The target was ribonuclease P protein component 1 from Euryarchaeota.

Target sequence: MSARKILAVLRSGIIGKEVEVLASPDPSLIGVRGEVIDETRKTLKILRGSKAVVLAKENVVLLIDGLRVDGKLLLGRPEERLKKRYRI

Starting minibinder sequence: SELREFLERQVEKKMKILRKFMRKVKDPDAKLSEDEIEIVSHLIRRLERYLKDLLREEDEDDEERRRKYRRALRALRRMEKLFRRYIRRNQ

Co-folded model of the target and the binder:
């Protein structure tokens, strides 16, 4: 809920965090959970069990650290997000 | 530098993930899926690249940091050897 907590997630890098897909245009992805194992400027790769799932950041809403995070906020590399100003 | 800090954080996080997979590689009763094999291969390549880039960083001559990166690279090469043995054994 706090903008400060969301900013911390955006700036910390999310590799290694457990995430859940809360919203997606692909309904088969809703509810999918996994550990983030890779991140590009536009995508996340999460591991669900033994299967890799690729998510387009711009298309998803994620649960991360108990926070609802719009994937558009995660666009770019973690380094780029460190300096980015957000209006949340 | 911001790049050095980024690469160090990426190495730390990816090493943690790789070590989790290495528990399965060392377990005689566990098997990696095709996706998991690809992930391990990718992590090893990315980690090697990042560690080599960190060793190439020339901001300052910090021997303690360079020794840390060399130790990590040696550990990565040991894990790569175990992973290649796993692949041969499970062909």
């Amino acid at each position: 809920m706090s903008a400060r907590k969301i900013l911390a997630v955006l700036r910390s890098g999310i590799i290694g965090k457990e995430v859940e897909v809360l919203a997606s245009p692909d309904p088969s992805l809703i509810g999918v959970r996994g550990e983030v194992i890779d991140e590009t400027r536009k995508t996340l790769k999460i591991l669900r069990g033994s299967k890799a799932v690729v998510l387009a950041k711009e298309n998803v809403v994620l649960l991360i650290d108990g926070l609802r995070v719009d994937g558009k906020l995660l666009l770019g590399r973690p380094e780029e997000r460190l300096k980015k100003r957000y209006r949340i | 530098s911001e790049l050095r800090e980024f690469l160090e954080r990426q190495v730390e996080k990816k090493m943690k993930i790789l070590r989790k997979f290495m528990r399965k590689v060392k377990d005689p009763d566990a098997k990696l899926s095709e996706d998991e094999i690809e992930i391990v291969s990718h992590l090893i390549r990315r980690l090697e690249r990042y560690l080599k880039d960190l060793l190439r960083e020339e901001d300052e001559d910090d021997e303690e940091r360079r020794r840390k990166y060399r130790r990590a690279l040696r550990a990565l090469r040991r894990m790569e050897k175990l992973f290649r043995r796993y692949i041969r054994r499970n062909q």

Every structure and effect described here came from a computer prediction, and none was measured.

In this model, F6N/I39M appeared to leave the binder worse at binding the target. Position 6 sat in the binder's first helix and position 39 in its second. Neither this design nor the start settled into a reliable pose, so contacts couldn't explain the drop. The start remained the current lead.

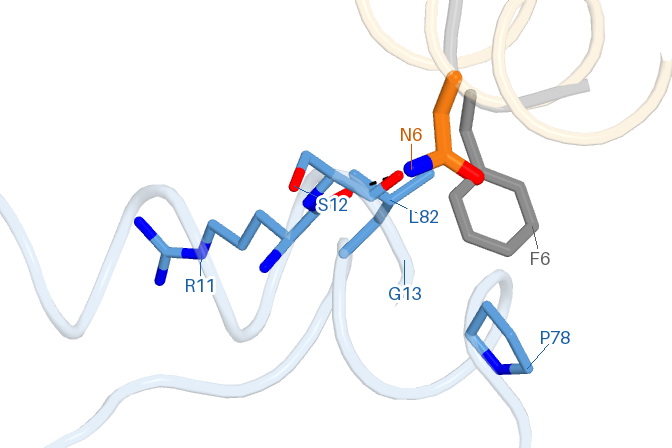
F6N near target Arg11, Ser12, Pro78 and Leu82, with the old binder laid onto the new pose, the old side chain gray, the new one orange and target residues blue. Throughout, dashed lines are the polar contacts of just the one model drawn; only those that persist from model to model count as bonds in the text.

Per the model, D35L probably impaired recognition of the target. It replaced an acid in the second helix with a hydrophobic side chain. Again the pose was too uncertain to tell us why, and the change was dropped.

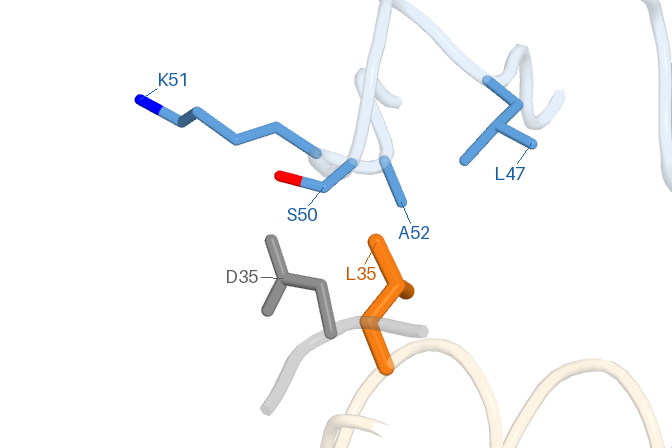
D35L with target Leu47, Ser50, Lys51 and Ala52.

The K13Q variant's predicted affinity for the target increased sharply. Now there was a credible pose, with Gln13, in the first helix, resting against target Ile15. Perhaps a neutral amide was easier to tuck beside that hydrophobic residue than a charged lysine. This design became the current lead.

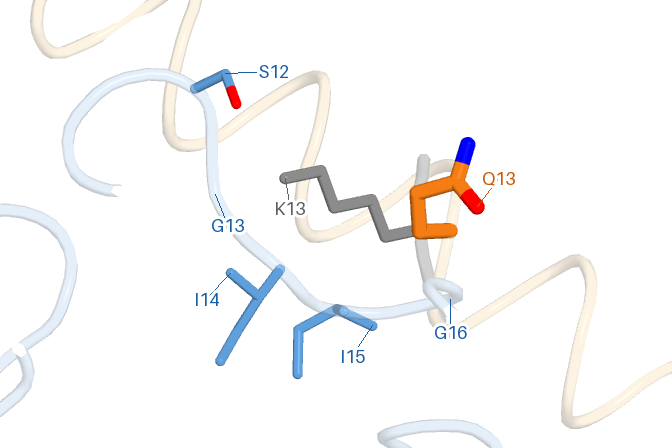
K13Q with the target stretch from Ser12 to Gly16.

Now, when it came to F6E/E36N, modelled binding got much worse. In the current lead, binder Phe6 lay across target Ser12, Gly13, Pro78, Glu79 and Leu82, while binder Glu36 touched target Ser50. With both replaced, the pose became unreliable. An acid seemed ill suited to a partly hydrophobic patch beside another acid, but we couldn't assign the loss to either change alone.

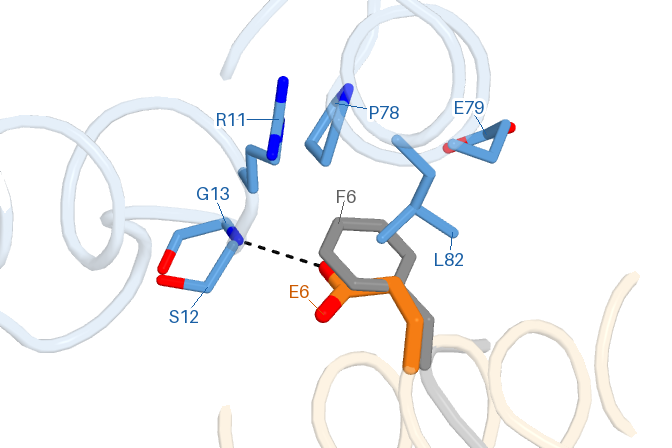
F6E with target Ser12, Gly13, Pro78, Glu79 and Leu82.

The E36K variant was predicted to bind less strongly. Lys36, in the second helix, still touched target Ser50, just as the glutamate had, so the contacts offered no explanation. Glu36 stayed.

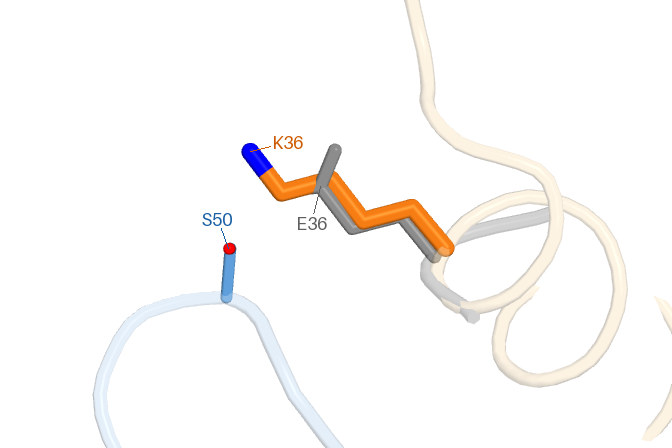
E36K with target Ser50.

With I17M included, the binder was expected to fall far behind the current lead. Ile17, in the first helix, had nestled against target Ile37, and with methionine the model could no longer place the binder reliably. Both residues are hydrophobic, so the compact, branched shape of isoleucine may have been what mattered. It was kept.

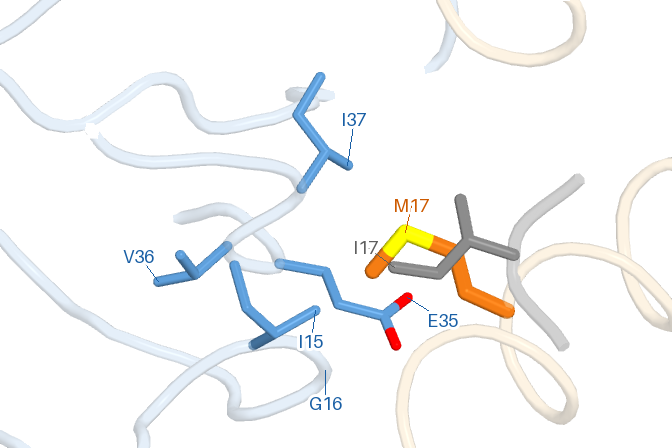
I17M with target Ile15, Glu35, Val36 and Ile37.

In this model, K20R/I39V appeared to improve binding. Arg20, in the first helix, kept the salt bridge that lysine had made with target Glu35. Val39 still met target Ile37 but gave up the isoleucine's contact with target Ala52. Arginine might have paired better with the acid, or the smaller valine might have let the helix sit more comfortably. Neither was tried alone, and both went into the current lead.

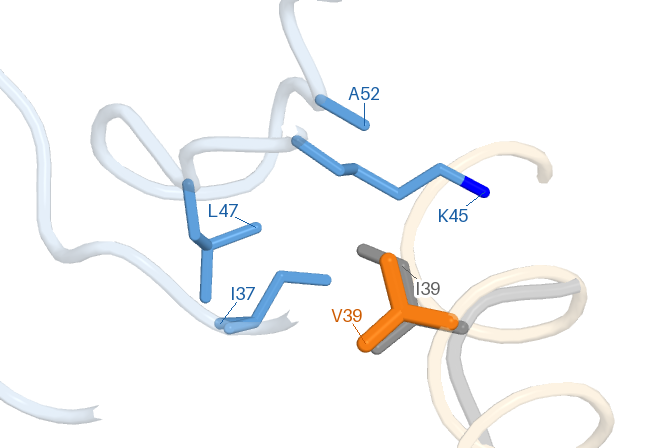
I39V with target Ile37, Lys45, Leu47 and Ala52.

Per the model, F6W probably did severe harm to recognition of the target. Tryptophan held on to target Pro78, Glu79 and Leu82, but lost the contacts Phe6 made with Arg11, Ser12 and Gly13. The larger ring was presumably too bulky to fit between those two stretches of the target, and Phe6 stayed.

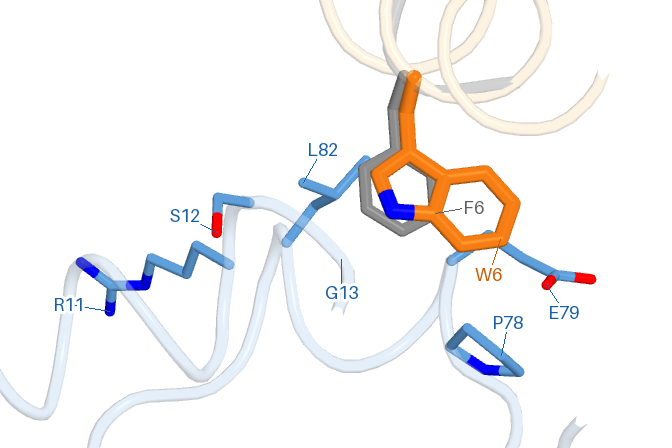
F6W with target Arg11, Ser12, Gly13, Pro78, Glu79 and Leu82.

The L3I variant's computed affinity increased. Near the start of the first helix, Leu3 had touched target Glu79 and Leu82. Isoleucine kept only Glu79, and binder Leu7, a turn along, now reached that residue too. Moving the side chain's branch may have let the helix settle a little differently. This design became the current lead.

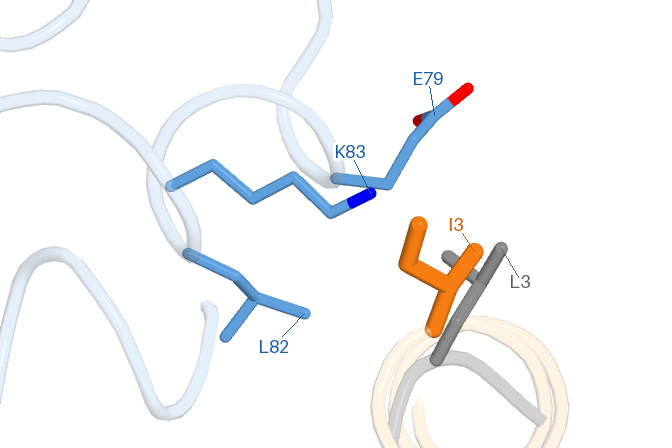
L3I with target Glu79, Leu82 and Lys83.

When it came to K16R, predicted binding stayed about where it was. Lys16, in the first helix, had no consistent partner on the target, whereas arginine formed a salt bridge with target Glu35. Binder Arg20 already paired with that acid, which may be why another partner added little. The change wasn't kept.

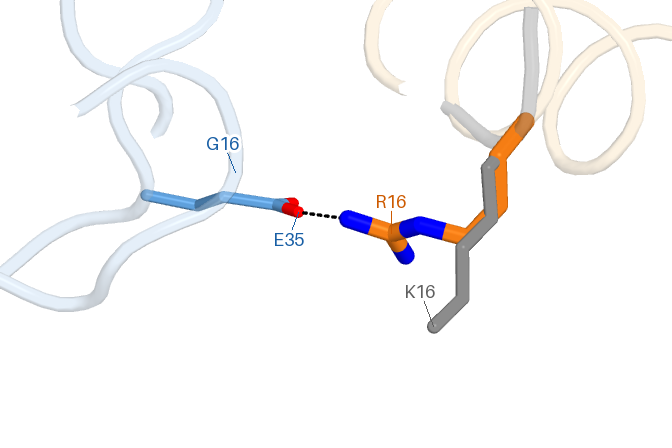
K16R with target Gly16 and Glu35.

The I17W/S33P variant probably bound far less strongly, by the model's estimate. Binder Ile17 had lain against target Glu35 and Ile37, and Ser33, in a binder loop, had hydrogen bonded to the backbone of target Ser50. The new design had no dependable pose. Tryptophan could have crowded the site, and proline cannot donate a hydrogen bond, so either might have been responsible. Both were dropped.

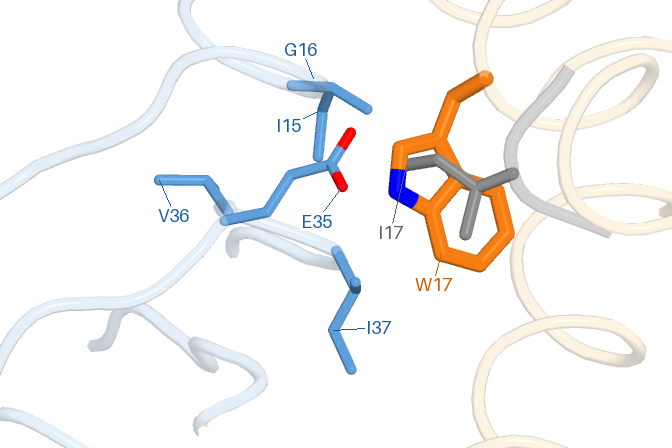
I17W with target Ile15, Glu35, Val36 and Ile37.

With L7Y included, the binder was predicted to track the current lead closely. Tyrosine touched target Glu79, as leucine had. Elsewhere, binder His42 gained a contact with target Lys45, while binder Ser33 and Asp35 lost their hydrogen bonds to the backbone of target Ser50 and Ala52. Those shifts may have offset one another, and Leu7 stayed.

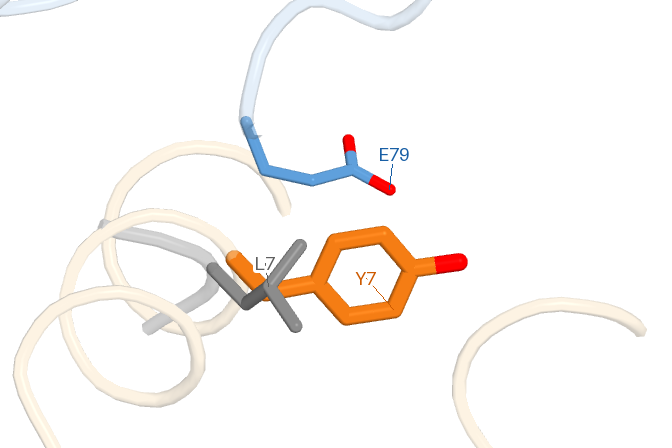
L7Y with target Glu79.

In this model, K14R appeared to leave binding no better or worse. Lys14, in the first helix, leaned on target Ile15 and Asp38 and formed a salt bridge with the latter. Arginine kept the Ile15 contact and the bridge, suggesting that either long, positive side chain could serve. The lysine was retained.

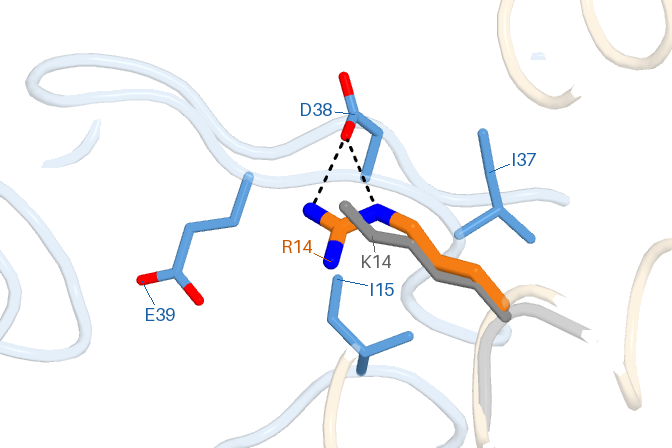
K14R with target Ile15, Ile37, Asp38 and Glu39.

Per the model, Q10R/L43I probably left recognition of the target intact. In the first helix, Arg10 kept the glutamine's contact with target Ile15 and added a salt bridge to target Glu79. In the second, position 43 only grazed target Ile37 with either residue. Meanwhile, binder Lys14 and His42 fitted less closely against target Asp38, and binder Ile17 lost touch with target Glu35, perhaps cancelling any gain. Neither change was carried forward.

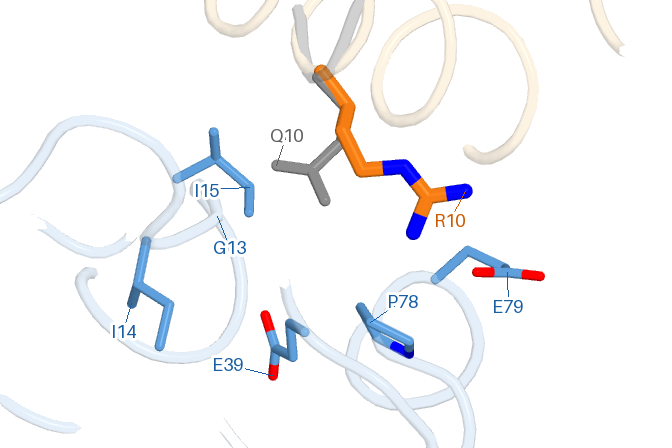
Q10R with target Ile15, Glu39, Pro78 and Glu79.

The K14F/E36P variant's predicted affinity decreased. Phe14 still lay against target Ile15 and Asp38 but could make no salt bridge. Pro36 still touched target Ser50, yet the nearby hydrogen bonds from binder Ser33 and Asp35 disappeared, and binder Gln10 shifted from target Ile15 to Pro78. The missing charge, a proline distorting the second helix, or both could have been the cause. The current lead stood.

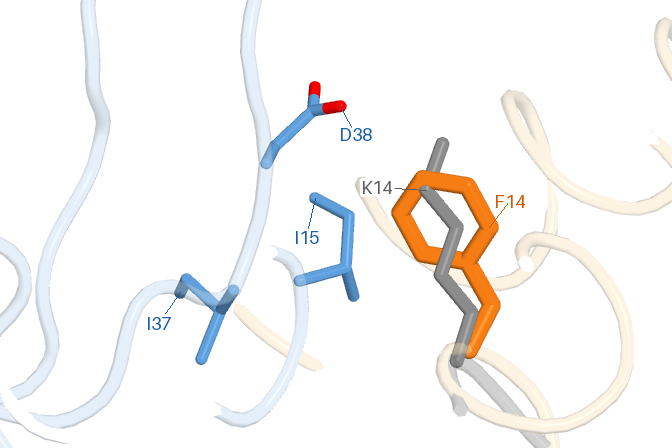
K14F with target Ile15, Ile37 and Asp38.

Now, when it came to F6L, modelled binding stayed about level. Leucine kept target Ser12, Pro78 and Leu82 but let go of Arg11, Gly13 and Glu79, and binder Ile3 and Leu7 also lost Glu79. So a moderately sized hydrophobic side chain seemed sufficient here, even without a ring. Phe6 was retained.

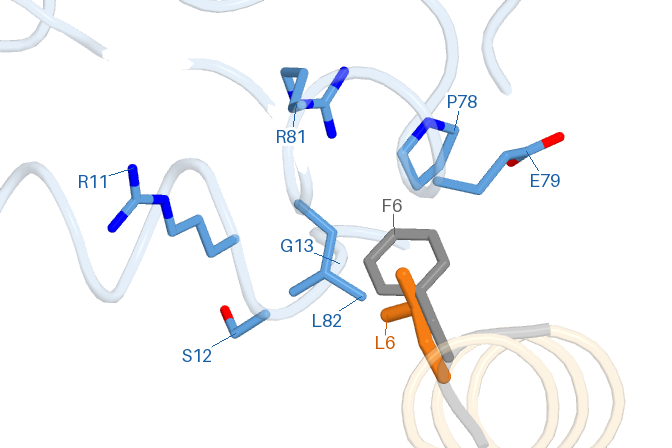
F6L with target Ser12, Gly13, Pro78, Glu79 and Leu82.

The best design overall carried L3I/K13Q/K20R/I39V. It had a well-defined modelled interface and was predicted to bind far better than the start.

Final sequence: SEIREFLERQVEQKMKILRRFMRKVKDPDAKLSEDEIEVVSHLIRRLERYLKDLLREEDEDDEERRRKYRRALRALRRMEKLFRRYIRRNQ

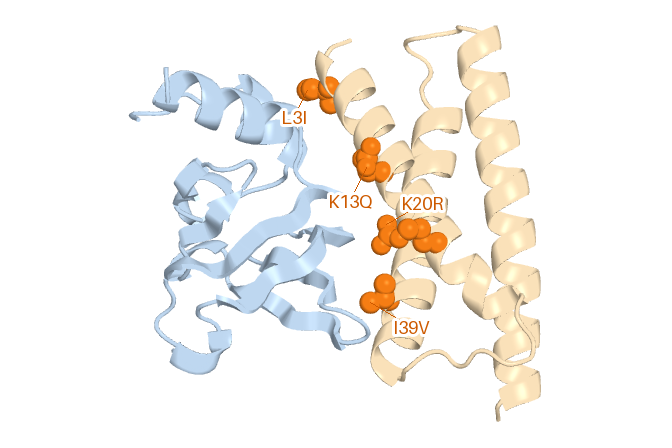
The whole final complex, with the target pale blue, the binder pale orange and the side chains that differ from the start as orange spheres.

So what did this target want? Along the binder's first helix, the predictions favored phenylalanine or leucine at position 6, against target Ser12, Pro78 and Leu82, with Ile3 and Leu7 beside target Glu79. They favored neutral Gln13 at target Ile15, and branched Ile17 at target Ile37, with Phe21 further along on target Leu47. Positive side chains met the target's acids: lysine or arginine at 14 for Asp38, and Arg20, which arrived together with Val39, for Glu35.

In the loop and second helix, the favored design had Ser33 and Asp35 hydrogen bonding to the target's backbone, Glu36 against target Ser50, and Val39 against target Ile37. Polar residues completed the interface, with binder Glu38 pairing with target Lys45, and binder His42 and Arg46 with target Asp38, though those three positions were never varied.

The predictions argued against tryptophan at binder position 6, methionine at 17, leucine at 35, lysine at 36 and a return to lysine at 13. Polar residues at 6, tryptophan at 17, phenylalanine at 14 and proline at 33 or 36 were also suspect, though each was tried only alongside another change. Designs that added a salt bridge from position 10 or 16 gained no predicted affinity, while the changes that were kept all involved modest adjustments of shape or charge.